# Editing a nanobody against a Stenotrophomonas CDI immunity protein

The target was a CDI immunity protein domain-containing protein from Stenotrophomonas, possibly just one domain of it. The site was a mostly helical surface with some neighboring loop residues.

Target sequence: MSDQLFGSWMDKRDSNWVVFAYFDWIYSSGMFIQMLECLSKRWGFGTDDVDCRFPDNNSFDVDDHFSGVEFSYGLMYDPDVVIVSDEEFGRYLDMACFKYIERTPGSAEYVRSMLSRNEPGNG

Starting nanobody (126 residues): EVQLQASGGGLVQAGGSLRLSCAASGRTSSSYIMAWFRQAPGKEREFVTAILWSVGLTSYTDSVKGRFTISRDNAKNTVYLEMNSLKPEDTAVYYCATMTLRSGSSFLSDSGYDYWGQGTQVTVSS

This is the structural model for those sequences.
Amino acid sequence: MSDQLFGSWMDKRDSNWVVFAYFDWIYSSGMFIQMLECLSKRWGFGTDDVDCRFPDNNSFDVDDHFSGVEFSYGLMYDPDVVIVSDEEFGRYLDMACFKYIERTPGSAEYVRSMLSRNEPGNG
Amino acid sequence: EVQLQASGGGLVQAGGSLRLSCAASGRTSSSYIMAWFRQAPGKEREFVTAILWSVGLTSYTDSVKGRFTISRDNAKNTVYLEMNSLKPEDTAVYYCATMTLRSGSSFLSDSGYDYWGQGTQVTVSS
């Protein structure tokens, strides 16, 4: 019955809470599948309140020059931000998909379909 | 290929406790799911609990929440099921099984699991 995928079971004083807050916001907004489609291709996905973005080290914008995956939560004037490694990102995405399938068991084939897509980052 | 060996079953009185073990051998993936299913006589095999190996995230069927705990030991490649406050309706053969998260099947369904242990009998007397 919860509108949150993970809820508040992670300590908000830990920077990793931003990742769980991101997925909870996306889930409660009904956009989990759309988000999964984007993130599986390493395309960013976000709203006015939360964002997930990937680096582009060829960009003129130096803010795009980082390693890992960036998650943001909060209002535009003082967002909470965390950057996690690519390995950590994969684990967080697996956690989100695990919780989503628990809530929506019929989604398992569609979730696999999104995760199996061949994108430039897929070797 | 993964081989699973379940053990630890037995006879216990209602209110008692048991601990089941499921040791995995062979190649395993960091994205795999280990689960316990159970089958009572004359009934369909049903989901009990699962753990996402890489991070330890768990799921439980409602009838065992608060009484059963699944855990893992990375070094031994083993999952455990701590069963407390056992009831006669918990009597069943308990099976451990494994699948990957990316199999295309829900981990709540036994049809998605590629490898199964032999099972271990748990009997809870009144």

All structures and binding effects here were computed, and none was measured. Numbering runs sequentially along each chain rather than by an antibody scheme. Every edit was made in the binder, on the running best.

## The CDR loops around target Glu102 and Pro105

In step 1, the predicted outcome for p.Ser31Arg with p.Ser59Leu was a large loss against the starting design. Ser31 had hydrogen-bonded to target Asp94, while Ser59 had touched target Phe98 and hydrogen-bonded to target Glu102. The variant could not be placed reliably, and either enlargement might have been responsible.

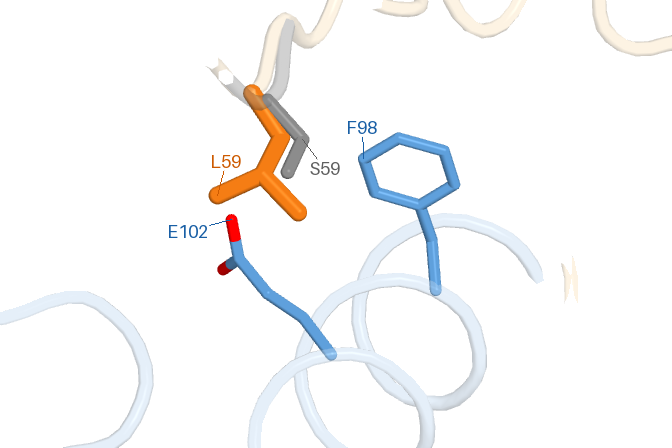
Overlay of p.Ser59Leu on the earlier pose, with the old side chain gray, the new one orange, and target Phe98 and Glu102 blue. Dashes in these pictures mark polar contacts in a single prediction; a bond that most other predictions lack is treated as absent in the text.

Following p.Leu108Lys in step 2, the modelled complex showed badly impaired binding. Leu108 in CDR3 had rested against target Pro105. Lysine gave no dependable pose, perhaps because a charged tip suits that nonpolar ring poorly.

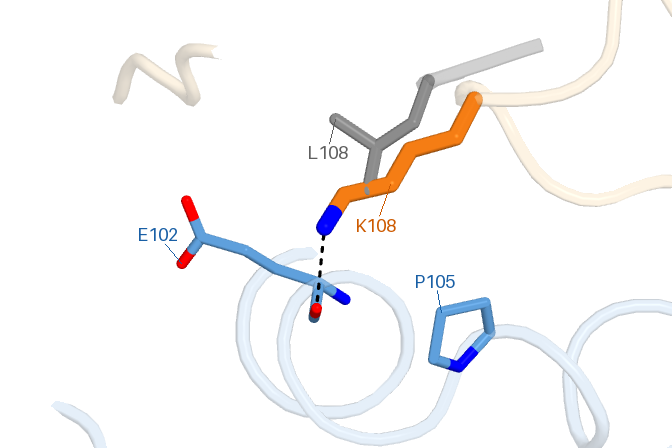
Binder p.Leu108Lys with target Glu102 and Pro105.

When it came to p.Ser59Gln in step 3, predicted binding got much worse. Glutamine can hydrogen-bond as serine does, yet the arrangement became uncertain. This CDR2 position probably had little room beside target Phe98 and Glu102.

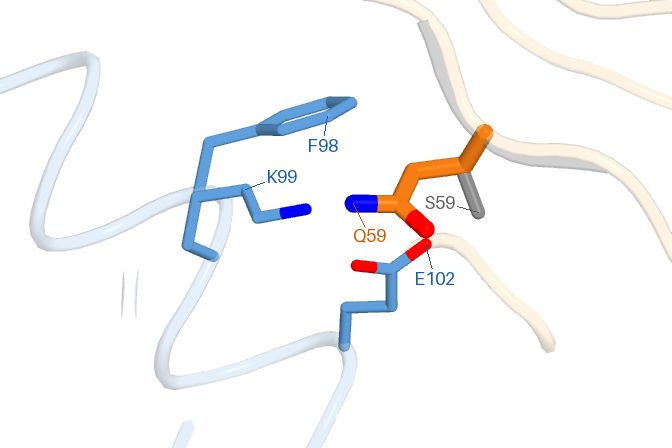
Overlay of p.Ser59Gln near target Phe98, Lys99 and Glu102.

What p.Gly104Ala and p.Phe107Tyr did in step 4, basically, was boost predicted binding, making this pair the running best. Tyr107 kept phenylalanine's contacts with target Phe98 and Ile101, gave up packing against target Glu102, and hydrogen-bonded to the Phe98 backbone, something its hydroxyl plausibly allowed. Ala104, like glycine, only grazed the target.

The backbones of binder Thr58, Tyr60 and Ser103 gained hydrogen bonds to target Lys99, Glu102 and Arg112, respectively, while binder Ser31 and Leu101 let go of target Asp94. Neither edit could be credited alone.

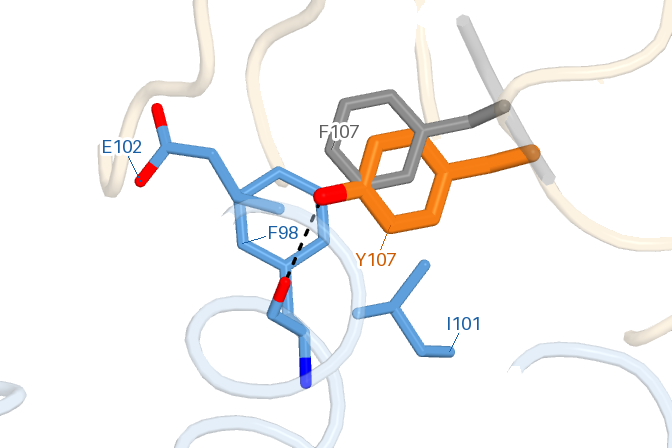
Binder p.Phe107Tyr with target Phe98, Ile101 and Glu102.

## The surface around target Phe98

The call for p.Leu52Ile in step 5 was that predicted binding was sharply down. Leu52 in CDR2 had nestled against target Met95 and Phe98, whereas isoleucine yielded no trustworthy pose. The two are equally large, so branching closer to the backbone may have spoiled the fit.

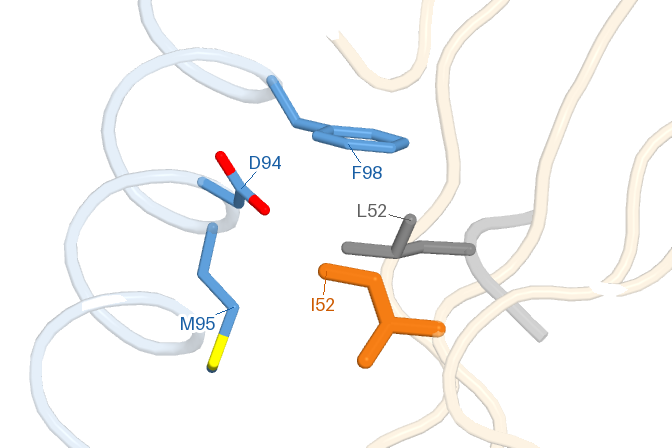
Binder p.Leu52Ile with target Asp94, Met95 and Phe98.

The p.Tyr107Trp variant of step 6 was predicted to engage the target far less strongly than the running best. Tryptophan touched target Phe98, Ile101 and Glu102 but lacked tyrosine's bond to the Phe98 backbone. Binder Arg102 gained contacts with target Asp94 and Asn118, while the Thr58 and Tyr60 backbone bonds disappeared. The larger ring seemed to have shifted the binder.

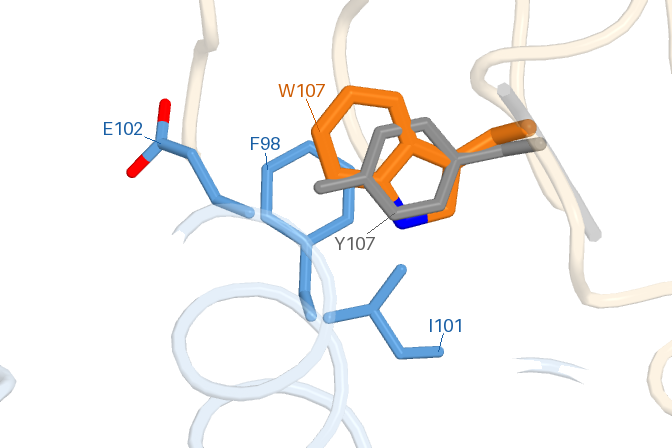
Binder p.Tyr107Trp with target Phe98, Ile101 and Glu102.

In step 7, the computed outcome for p.Leu52Met with p.Leu57Tyr was a heavy loss. Both leucines had met target Met95 and Phe98, and Leu57 had also reached target Trp9 and Lys99. No clear pose emerged, and either change in shape could have disturbed this largely hydrophobic patch.

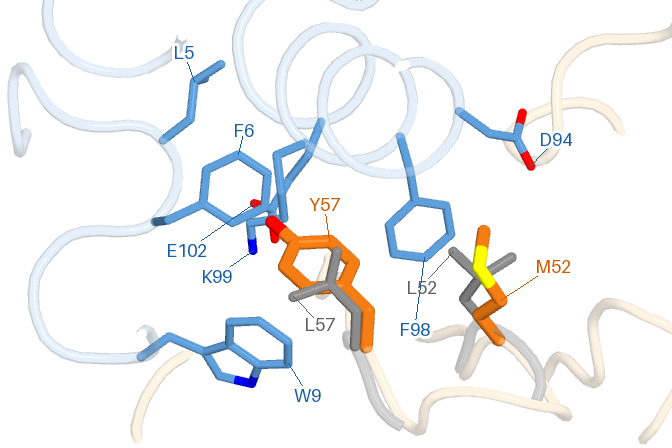
Overlay of p.Leu52Met and p.Leu57Tyr near target Trp9, Phe98 and Lys99.

Following p.Ala50Glu in step 8, modelled binding was severely impaired. Ala50 in CDR2 had only brushed target Phe98, and glutamate left the complex ill-defined. A longer, charged side chain presumably could not fit beside that ring.

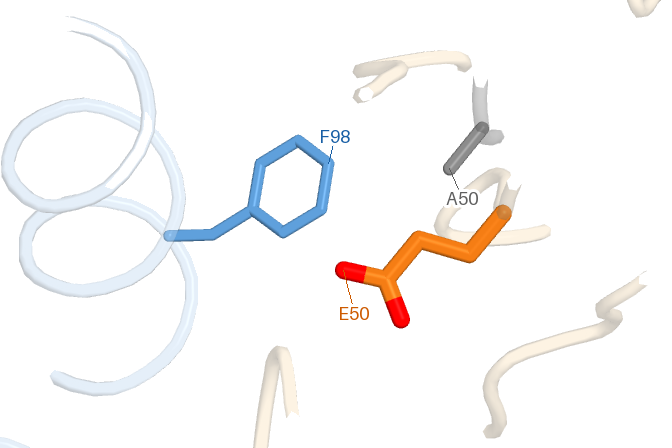
Binder p.Ala50Glu with target Phe98.

As for p.Leu57Trp in step 9, predicted binding got far worse. Leucine had sat among target Trp9, Met95, Phe98 and Lys99, but tryptophan produced no convincing placement. Being hydrophobic was apparently not enough with so much extra bulk.

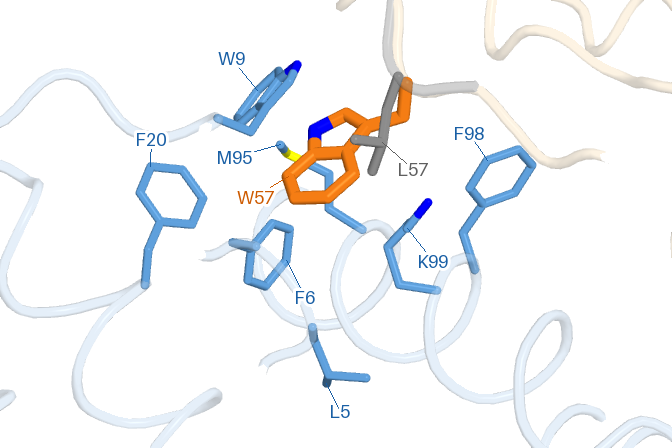
Overlay of p.Leu57Trp near target Trp9, Met95, Phe98 and Lys99.

What p.Tyr32Leu and p.Tyr107Leu did in step 10 was greatly reduce expected binding, leaving the pose unresolved. Tyr32 in CDR1 had only skimmed target Asp94 and Arg112. Leucine at 107 could not reproduce tyrosine's bond to the target Phe98 backbone, a plausible cause, although the pairing prevented a firm attribution.

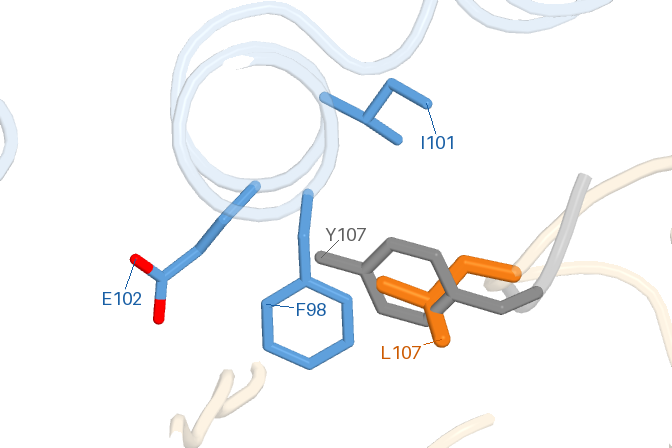
Overlay of p.Tyr107Leu near target Phe98, Ile101 and Glu102.

For p.Leu57Lys in step 11, the prediction was that binding was way down. No reliable pose survived. Lysine would have brought a positive charge into leucine's greasy niche, next to target Lys99, which likely made it a poor match.

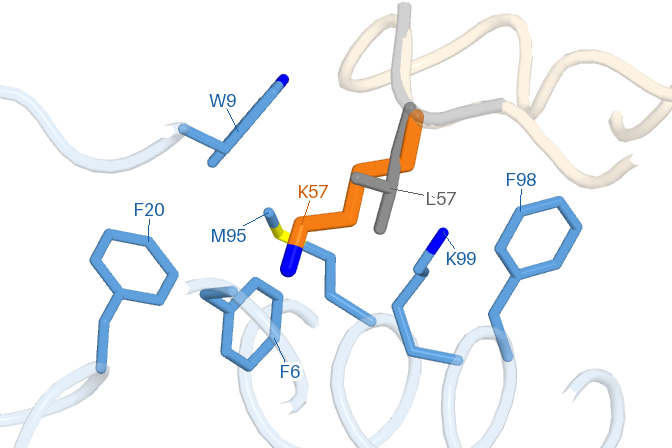
Overlay of p.Leu57Lys near target Trp9, Met95, Phe98 and Lys99.

## CDR3 and CDR2 along the helical face

Step 12 revisited p.Leu108Lys, now alongside Ala104 and Tyr107, and the variant was predicted to bind far less strongly than the running best. Leu108 by then touched target Ile101 as well as Pro105. Lysine again left the placement uncertain, consistent with a preference for nonpolar contact.

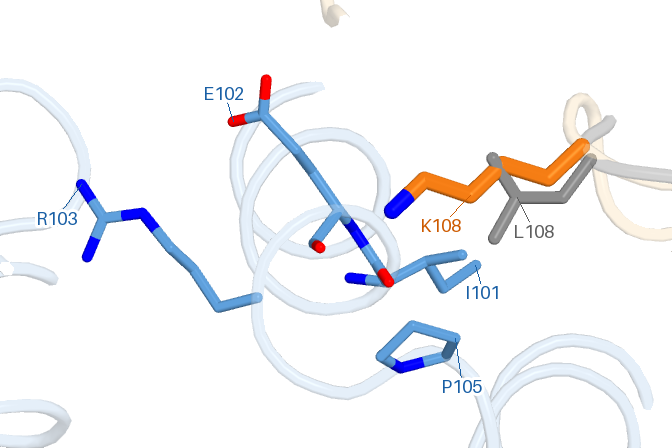
Binder p.Leu108Lys with target Ile101, Glu102, Arg103 and Pro105.

In step 13, the predicted outcome for p.Ser103Trp with p.Tyr107Val was a loss. Ser103 had offered a backbone bond to target Arg112, whereas tryptophan spread across target Asp94, Cys97, Phe98, Ile101, Val111, Arg112 and Leu115. Val107 retained only the Phe98 packing, binder Tyr60 lost its backbone bond, and binder Leu108 left target Pro105. Losing tyrosine may have masked a useful tryptophan, but the edits were never separated.

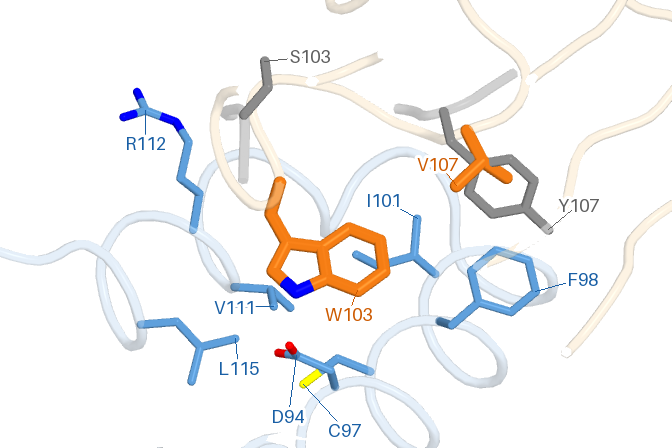
Binder p.Ser103Trp and p.Tyr107Val with target Cys97, Phe98, Ile101 and Leu115, the old binder overlaid on the new pose.

Following p.Ser59Lys in step 14, the complex showed greatly impaired binding in the model. Lysine might have paired with target Glu102, serine's hydrogen-bond partner, but no credible pose appeared. Every replacement tried here was larger than serine, which pointed to crowding.

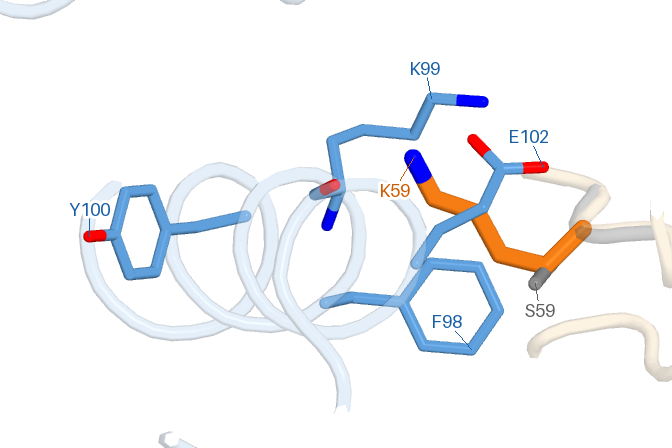
Overlay of p.Ser59Lys near target Phe98, Lys99 and Glu102.

When it came to p.Ile51Gln with p.Leu108Phe in step 15, computed binding got much worse. Ile51 had lightly touched target Phe98, and glutamine made no lasting contact. Phe108 kept target Pro105 but traded Ile101 for Glu102. Binder Ser54 and Arg102 gained packing against target Arg91 and Asp94, respectively, while the backbone bonds from binder Thr58, Tyr60 and Ser103 vanished. Either edit might have caused that rearrangement.

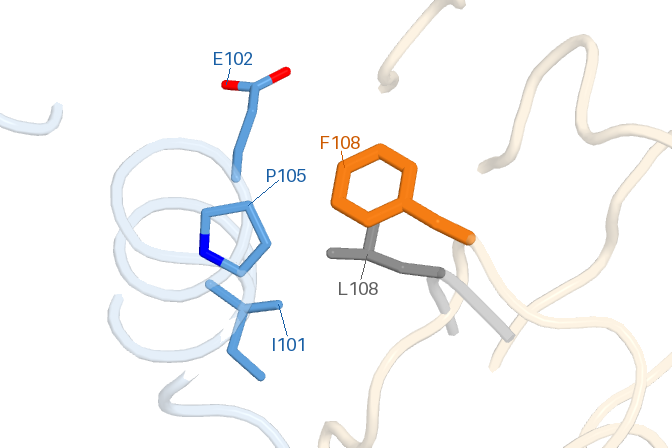
Binder p.Leu108Phe with target Ile101, Glu102 and Pro105.

What p.Ala104Ile did in step 16 was strongly boost predicted binding, and it became the running best. Alanine had just grazed target Arg112, while isoleucine lay against target Asp94 and Phe98, probably filling spare space with nonpolar bulk. Binder Ala50, Lys65 and Ser105 gained contacts with target Phe98, Glu102 and Val111, respectively. The gain came even though binder Ile33 left Phe98 and binder Ser59 and Ser103 lost their hydrogen bonds.

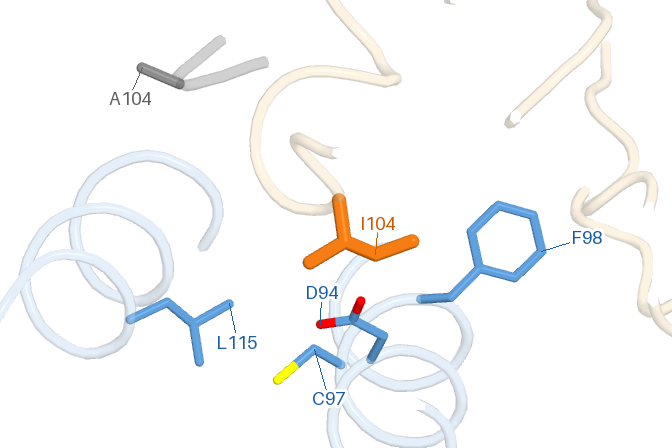
Binder p.Ala104Ile with target Asp94, Cys97, Phe98 and Leu115, the old binder overlaid on the new pose.

## CDR2 beside target Phe98 and Trp9

The call for p.Ala50Leu in step 17 was that predicted binding was steeply down. Ala50 now sat directly against target Phe98, and leucine gave no well-defined complex. Since glutamate had fared similarly, size looked like the shared problem.

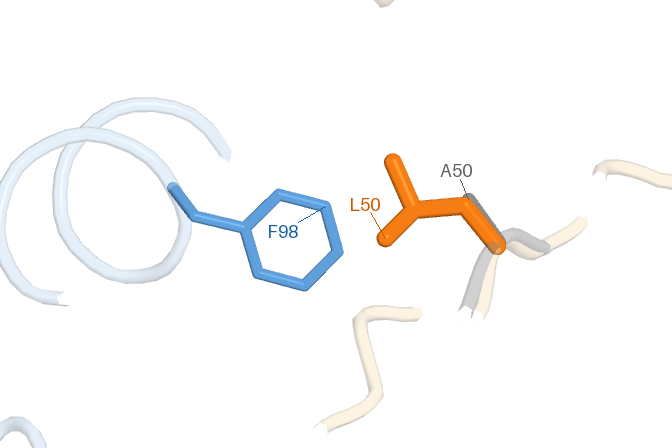
Overlay of p.Ala50Leu near target Phe98.

The p.Leu57Phe variant of step 18 was predicted to engage the target less strongly than the running best. Phenylalanine touched the same target residues as leucine (Phe6, Trp9, Met95, Phe98 and Lys99), and binder Ile104 additionally reached target Cys97. The contacts did not explain the decline.

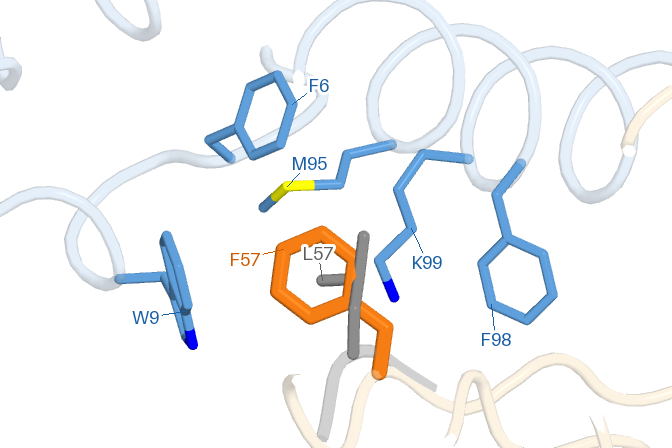
Binder p.Leu57Phe with target Phe6, Trp9, Met95, Phe98 and Lys99.

## The whole interface

The overall best came from step 16 and carried p.Gly104Ile, reached by way of alanine, and p.Phe107Tyr. It was predicted to bind far better than the starting design, with a confidently modelled interface.

Final nanobody: EVQLQASGGGLVQAGGSLRLSCAASGRTSSSYIMAWFRQAPGKEREFVTAILWSVGLTSYTDSVKGRFTISRDNAKNTVYLEMNSLKPEDTAVYYCATMTLRSISSYLSDSGYDYWGQGTQVTVSS

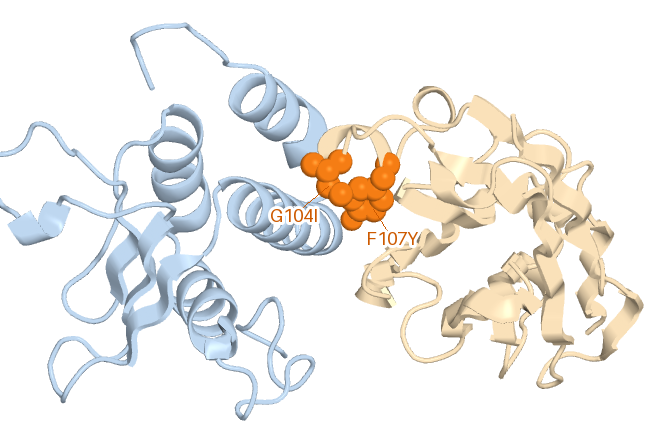
The final complex, with the target pale blue, the binder pale orange and the changed side chains at 104 and 107 as orange spheres.

The predictions favored surrounding target Phe98 with closely fitted side chains. In the binder, that meant small residues at 50 and 59, leucines at 52 and 57 toward the target's Met95 patch, and isoleucine at 104. Tyrosine at 107 combined ring packing with hydrogen bonds to the target backbone, and leucine at 108 covered target Ile101 and Pro105.

Polar contacts completed the modelled interface. Binder Arg102 formed a salt bridge with target Asp94, which also hydrogen-bonded to binder Tyr32, and the backbones of binder Thr58 and Tyr60 held target Lys99 and Glu102.

The predictions argued against enlarging binder positions 50 or 59, reshaping Leu52, putting aromatics at 57, placing lysine at 57 or 108, or replacing Tyr107. They favored added bulk at 104, where a small residue had scarcely reached the target.